# Reading a two-helix interface on a threonyl-tRNA synthetase editing domain

## The starting design and how it sits

The target is the threonyl-tRNA synthetase editing domain-containing protein from Sulfobacillus thermosulfidooxidans, and the sequence used may be one domain of it. The binder is an 82-residue minibinder. Every gain, loss and null result described here is a computed estimate, as are the structures themselves; nothing was measured.

Target sequence: MSCVLSSCFSIIPKRRNKIWGIVADKENVTVKALYFYTQAFSALPALPAIRSASEKPRAISVKDATVIYLALEQGDTDQSVSGCLLDFIRERRRNGLPVVIHSFNHLSDCPMPLNPAKKLYERLPQQLVATGIEHILSTTFGWIYEISMTDVGERGSKGRILCAQIAERPSR

Starting binder sequence: GKLTDKEKEGAAMDLIGLIDQPDIEFDELKERIKASFKENVKDPEKAEELMKKADEIIDSLKDAEDGHDKIPSAMYKLIAQN

A model of the two together, with the target as the first chain:
């Protein structure tokens, strides 16, 4: 029996992601993120947005950073998020430059519940360092930030990070 | 010698997958971490070195207050430093 012909050639996508005007196959889990290559990035904590927000939020001021706005969605795992961000950073040869992760749940139609999202987000910097990223920073989850950014103004210097299901990651 | 980026990635991603298992016991977690080093690290002598260091670190955490919560952080540090 040919299992490939009946399911692989459906012309109708099973589900669409509507927020960013992109279409994603629901069979492929994706991470919702935007990236910006910046000359300068400043993030100053302004207001706590959740009751469990840390009492000592981080301020960030950095040059030459790749800034990643990340939404954590239902179904995201440490492995899917860290793997996606790592693949992006390495493919763009940015692992030696500063990386800033910023939580921005407005990207998502289907956000992860608050407590699991906070915990996953807080583990990401150490996980990415363990994969070989040299300089990683993050804004504090649950804070509204005043943000100033000067991007590099080059072709390809900003866009989406989409981590569709890929048949093979590079083997270990 | 130092781990390559590929070796670090493999070991770190295996560890990240393991922390999604909320009821894994100390001894099983230790053995899975050691197996990951053996699988991902090409140089057998380096793999054995890391397996021994993981043994020592995890065993010392077994006796500590909140030691089980510290295993992921300690292993991430071990990978990153090698």
């Amino acid at each position: 029996m040919s299992c490939v012909l009946s399911s692989c050639f459906s012309i109708i996508p099973k589900r669409r992601n509507k927020i960013w005007g992109i279409v994603a196959d629901k069979e492929n889990v994706t991470v919702k993120a935007l990236y910006f290559y910046t000359q300068a990035f400043s993030a100053l904590p302004a207001l706590p947005a959740i009751r469990s927000a840390s009492e000592k939020p981080r301020a960030i001021s950095v040059k030459d950073a790749t800034v990643i706005y990340l939404a954590l969605e239902q179904g995201d795992t440490d492995q899917s998020v860290s793997g996606c961000l790592l693949d992006f950073i390495r493919e763009r040869r940015r692992n030696g430059l500063p990386v800033v992760i910023h939580s921005f749940n407005h990207l998502s139609d289907c956000p992860m519940p608050l407590n699991p999202a906070k915990k996953l987000y807080e583990r990401l910097p150490q996980q990415l360092v363990a994969t070989g990223i040299e300089h990683i920073l993050s804004t504090t989850f649950g804070w509204i930030y005043e943000i100033s950014m000067t991007d590099v103004g080059e072709r390809g210097s900003k866009g989406r990070i989409l981590c569709a299901q890929i048949a093979e990651r590079p083997s270990r | 010698g130092k781990l390559t980026d590929k070796e670090k990635e493999g070991a770190a991603m295996d560890l990240i997958g393991l922390i999604d298992q909320p009821d894994i016991e100390f001894d099983e977690l230790k053995e899975r971490i050691k197996a990951s080093f053996k699988e991902n690290v090409k140089d057998p002598e380096k793999a054995e070195e890391l397996m021994k260091k993981a043994d020592e670190i995890i065993d010392s955490l077994k006796d500590a207050e909140d030691g089980h919560d510290k295993i992921p952080s300690a292993m991430y540090k071990l990978i990153a430093q090698n």

Two binder helices do most of the work. Helix 1 lies along target residues D78, Q79, G83, L86 and R90, and also reaches A130 and T131. On it, I16 sat against D78, Q79 and Q127, M13 against Q79 and G83, E9 against L86, and A12 against A130 and T131. D5 formed a salt bridge with target R90, while D20 sat close to target D78, which carries the same negative charge. Helix 4 covers the Q126 to A130 stretch: S73 hydrogen-bonded to Q126, and Y76 lay against Q126, Q127 and A130 with a hydrogen bond to Q127.

## Helix 1 and helix 4 from A130 to D78

The first design carried A12->V+A80->L, one replacement on each main helix. Its predicted affinity was lower, so the starting design remained the parent sequence. A12 had rested on target A130 and T131, and A80 had made slight contact with V129 and A130. The variant's modelled placement was too uncertain to read new contacts from. Both replacements add bulk close to A130, so crowding is a plausible reason, but the pair cannot say which one mattered.

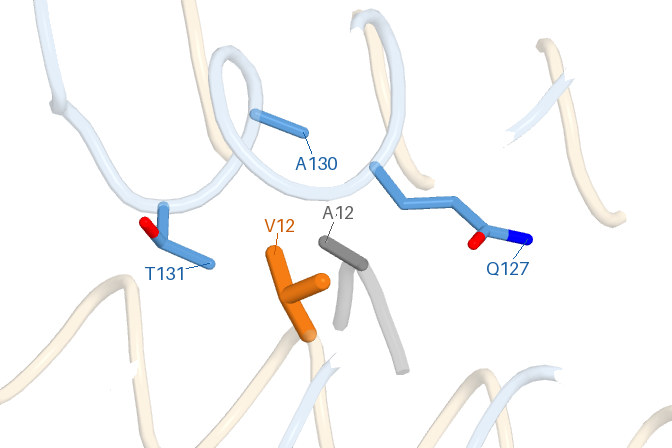
A12->V on the binder, with the old side chain in gray, the new one in orange and target residues Q127, A130 and T131 in blue. Dashes in these pictures mark polar contacts in a single prediction; some don't hold up in repeat predictions, and the text doesn't count them.

Next came I19->V, on the stretch of helix 1 near target D78. Predicted affinity was higher, and V19 was carried forward. The isoleucine had only grazed D78, R123 and Q127; the smaller valine kept just the light touch on D78. Elsewhere, binder D5 lost its contact with R90. Nothing in these contacts accounts for the gain.

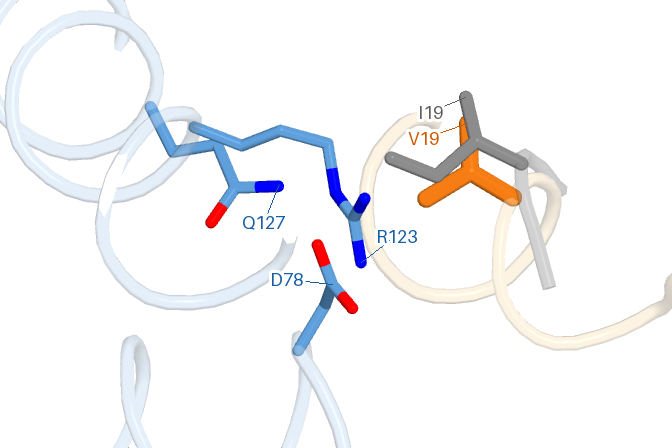
I19->V on the binder, with target residues D78, R123 and Q127.

I16->H+D20->Q followed, again on helix 1. This design had far lower predicted affinity, and the parent sequence stayed as it was. I16 had been buried against D78, Q79, S82 and Q127, and the D20 side chain had hydrogen-bonded to the backbone of D78 and Q79. No trustworthy position was predicted for the variant, so its contacts are unknown. Swapping a greasy side chain for a polar ring at 16 may have cost a good deal, though the change at 20 came with it and the two cannot be separated.

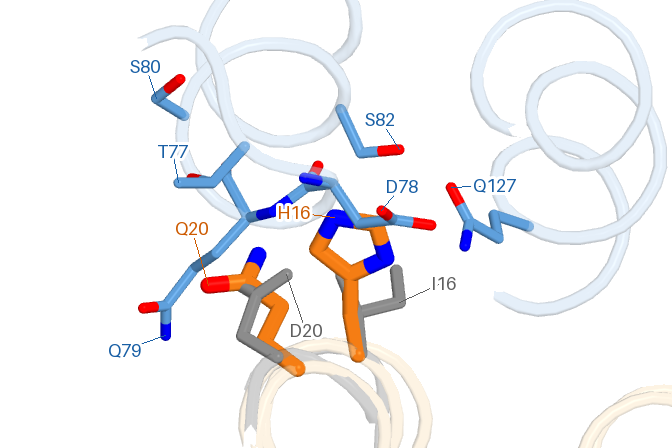
I16->H and D20->Q laid onto the earlier design's pose, with target residues T77, D78, Q79, S80, S82 and Q127.

## Helix 4 and the Q126–Q127 stretch

H68->N is a replacement on helix 4, away from the target. Predicted affinity was higher, and N68 joined the parent sequence. Neither the histidine nor the asparagine held a steady contact with the target. The one recorded shift was that binder D20 now rested against target D78, an unlikely source of benefit given their matching charges. The contacts leave this result unexplained.

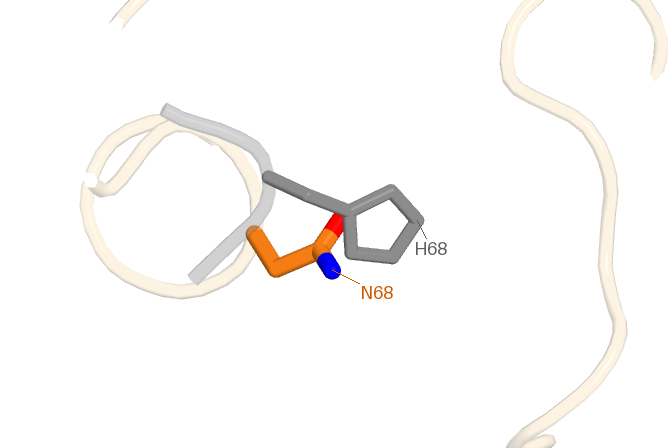
H68->N on helix 4 of the binder, where no target residue is close enough to be drawn.

R32->S+Y76->V touched helix 2 and helix 4 together. Predicted affinity fell a long way, and the parent sequence was kept. R32 had lain against target R172 and hydrogen-bonded to its backbone, while Y76 had covered Q126, Q127 and A130 and hydrogen-bonded to Q127. The variant could not be placed reliably. Valine has neither the aromatic ring nor the hydroxyl of tyrosine, so losing Y76 probably hurt, but the share owed to R32 is unknown.

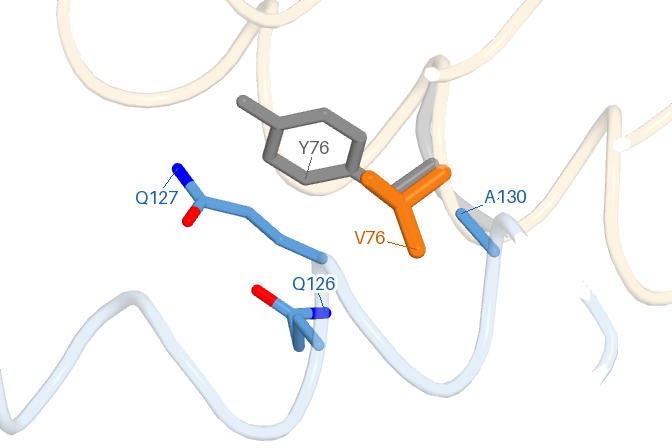
Y76->V laid onto the earlier design's pose, with target residues Q126, Q127 and A130.

## Helix 1 between D78 and R90

D20->E keeps the negative charge on helix 1 and lengthens the side chain by one carbon. Predicted affinity was far lower, and D20 stayed. On paper the glutamate looked well connected: it reached T77, D78 and Q79 and hydrogen-bonded to the backbone of D78 and Q79, while binder D5 regained its salt bridge with R90. Against that, A80 lost its contact with V129, and the like charge near D78 remained. The contacts do not explain so large a drop; the added length may simply fit badly, which would also suit the earlier result with glutamine, a side chain as long as glutamate.

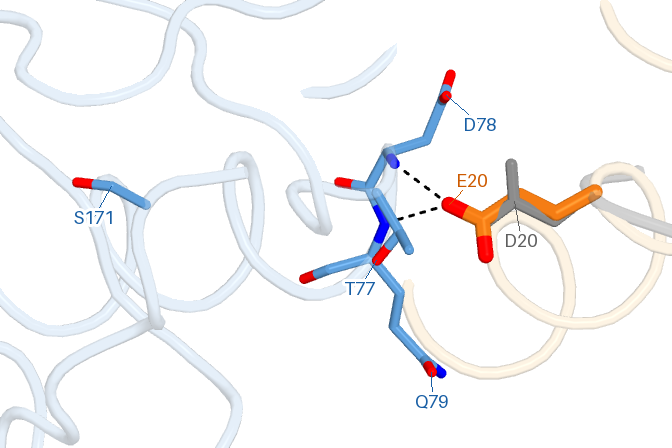
D20->E on the binder, with target residues T77, D78, Q79 and S171.

D5->L+V19->Q changed two helix 1 positions at once. The design had higher predicted affinity, and both replacements were carried forward. D5 had made only light contact with R90 and T131, and V19 had no steady contact at all. Afterwards L5 lay against R90 and G132, and Q19 hydrogen-bonded to Q127, something valine's side chain cannot do. I16 also came to rest on S82, and D20 on T77. The added contacts probably helped, but the gain belongs to the pair.

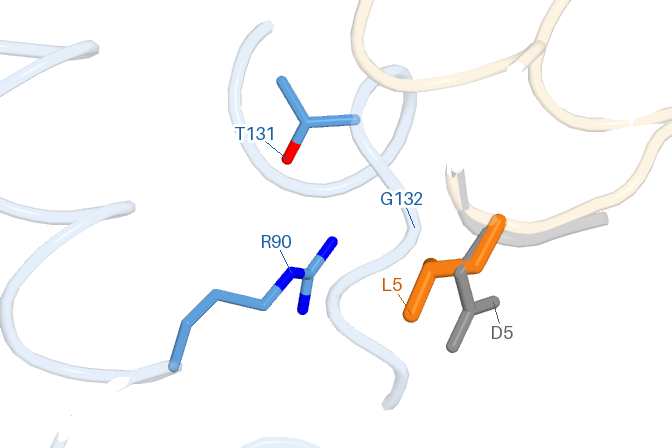
D5->L on the binder, with target residues R90, T131 and G132.

## Helix 2, and helix 4 up to A130

R32->K+P72->L paired a like-for-like charge on helix 2 with a new hydrophobic residue on helix 4. Predicted affinity was higher, and the design became the parent sequence. None of the four side chains, old or new, touched the target steadily. The differences lay elsewhere: Q19 now rested on D78 and R123 but gave up its hydrogen bond to Q127, and the backbone of S73 hydrogen-bonded to Q126. Any benefit was presumably indirect, and it cannot be assigned to either replacement.

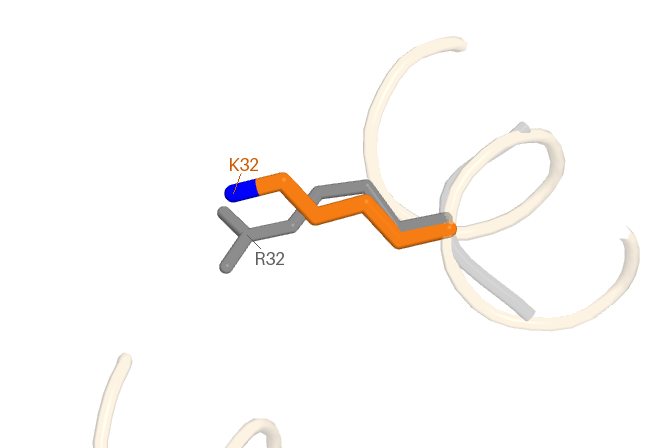
R32->K on helix 2 of the binder, where no target residue is close enough to be drawn.

I79->V trimmed a hydrophobic side chain on helix 4. Predicted affinity was essentially unchanged, and I79 was retained. Both side chains sat on target A130, though the S73 backbone hydrogen bond to Q126 disappeared. Two branched hydrophobic residues of similar size seem to serve equally well here.

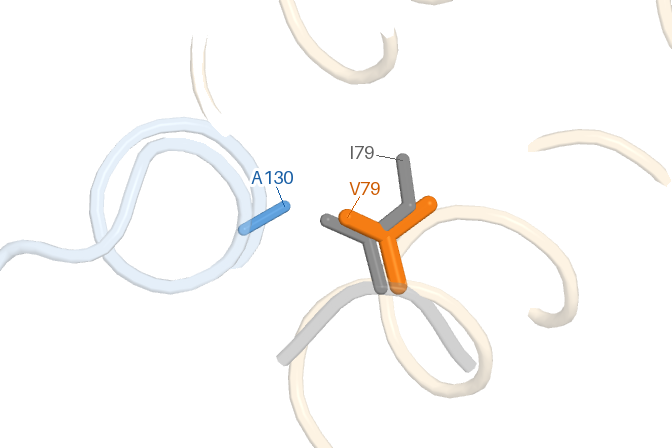
I79->V on the binder, with target residue A130.

K77->Y, also on helix 4, left predicted affinity about level, and the lysine stayed. K77 had only brushed Q126, and Y77 had no steady contact. The S73 backbone hydrogen bond to Q126 was lost here too. With so little contact to begin with, the position probably matters little.

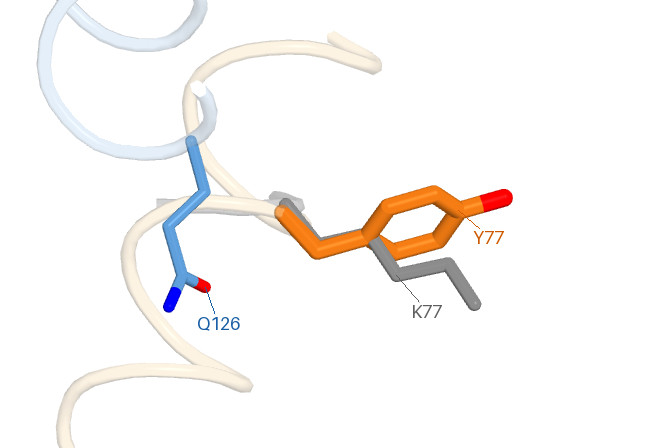
K77->Y on the binder, with target residue Q126.

## Where both helices meet A130 and T131

A12->I was tried alone, where helix 1 meets A130 and T131. Predicted affinity was far lower, and A12 was kept. The isoleucine still rested on A130 and T131, and A80 gained contact with A130, but Y76 and I79 both lost theirs. The larger side chain probably took up room that helix 4 needed.

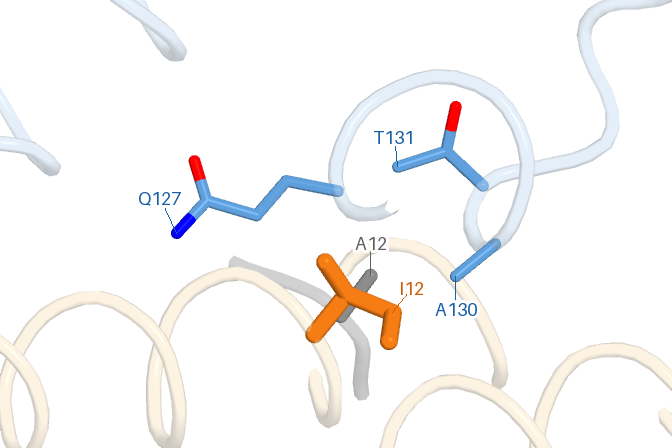
A12->I on the binder, with target residues Q127, A130 and T131.

A80->V put a somewhat larger side chain on helix 4, facing the same patch. The design matched the parent sequence in predicted affinity, and A80 was retained. Slight contact with V129 and A130 became firmer contact with both. The extra hydrophobic contact fits here, but brought no predicted benefit.

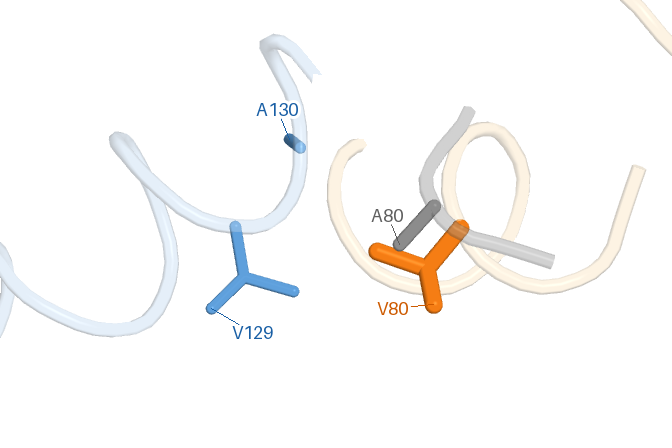
A80->V on the binder, with target residues V129 and A130.

K8->E reversed a charge on helix 1. Predicted affinity was lower, and the lysine stayed. Both side chains made the same light contacts with A130, T131 and G132, so the contacts do not show why. The reversed charge is the obvious suspect, though no charged partner was seen.

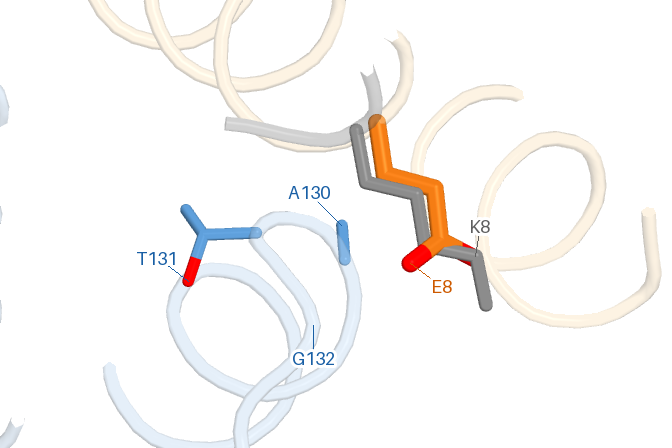
K8->E on the binder, with target residues A130, T131 and G132.

L5->E returned an acid to position 5. Predicted affinity was about the same, and L5 was kept. Leucine's contact with G132 gave way to a salt bridge between E5 and target R90. It looks like an even trade of hydrophobic contact for charge pairing.

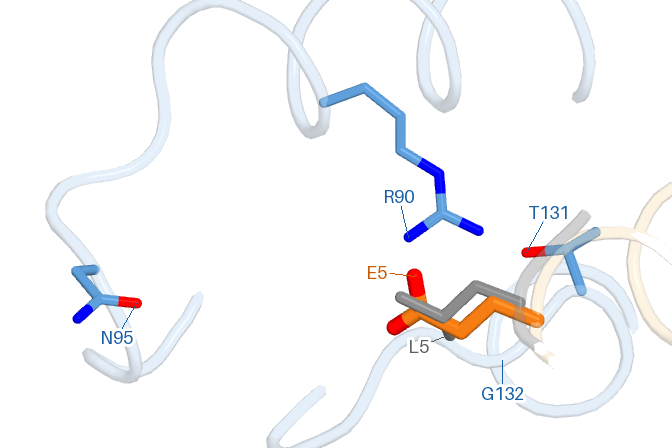
L5->E on the binder, with target residues R90, N95, T131 and G132.

A12->Y+D14->E combined a large aromatic residue with a slightly longer acid on helix 1. Predicted affinity was far lower, and the parent sequence stood. A12 had been resting on A130 and T131, while D14 had no steady contact. The model offered no dependable position for the variant. Tyrosine is much larger than alanine, so crowding is again the likely reason, although D14->E was not tested separately.

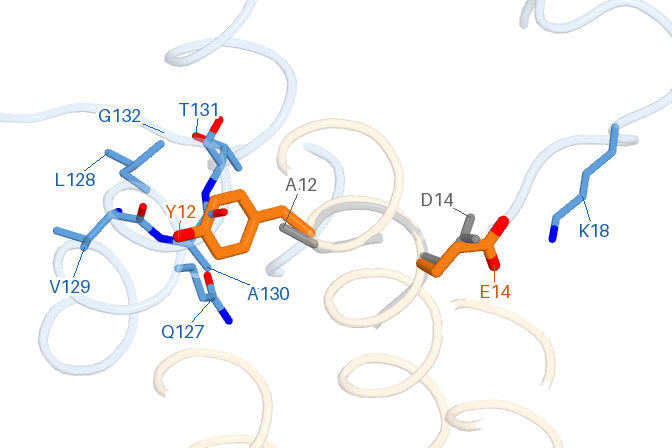
A12->Y and D14->E laid onto the earlier design's pose, with target residues K18, Q127, L128, V129, A130, T131 and G132.

## What this target wants from a binder

The overall best was the design that brought in R32->K+P72->L. It differs from the start by D5->L, I19->Q (by way of valine), R32->K, H68->N and P72->L, and its predicted affinity is far higher than the starting design's.

Best binder sequence: GKLTLKEKEGAAMDLIGLQDQPDIEFDELKEKIKASFKENVKDPEKAEELMKKADEIIDSLKDAEDGNDKILSAMYKLIAQN

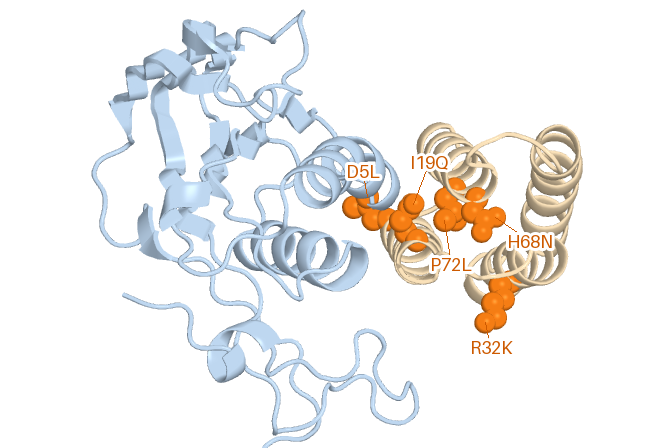
The whole complex, with the target in pale blue, the binder in pale orange and the side chains that differ from the start as orange spheres.

For the patch at A130 and T131, the predictions favor a very small residue at binder position 12: isoleucine alone was heavily penalized, and valine and tyrosine fared badly in pairs. Position 80 tolerates alanine or valine, and position 79 isoleucine or valine.

Near D78, they favor keeping aspartate at 20, since glutamate alone was much worse, and a hydrophobic residue at 16, though histidine there was tested only alongside D20->Q. Glutamine at 19 suits the polar surroundings of D78, R123 and Q127, but it arrived together with L5.

Around Q126 and Q127, tyrosine at 76 looks worth keeping for its ring and hydrogen bond, with the caveat that its loss was tested only with R32->S. S73 also hydrogen-bonds to Q126, but was never varied.

Toward R90 and G132, position 5 accepts leucine or glutamate about equally. E9, also never varied, pairs with R90 in the best design. An acid at position 8 is best avoided.

Positions 32, 68 and 72 show that replacements without steady target contact can accompany predicted gains, for reasons the contacts do not reveal.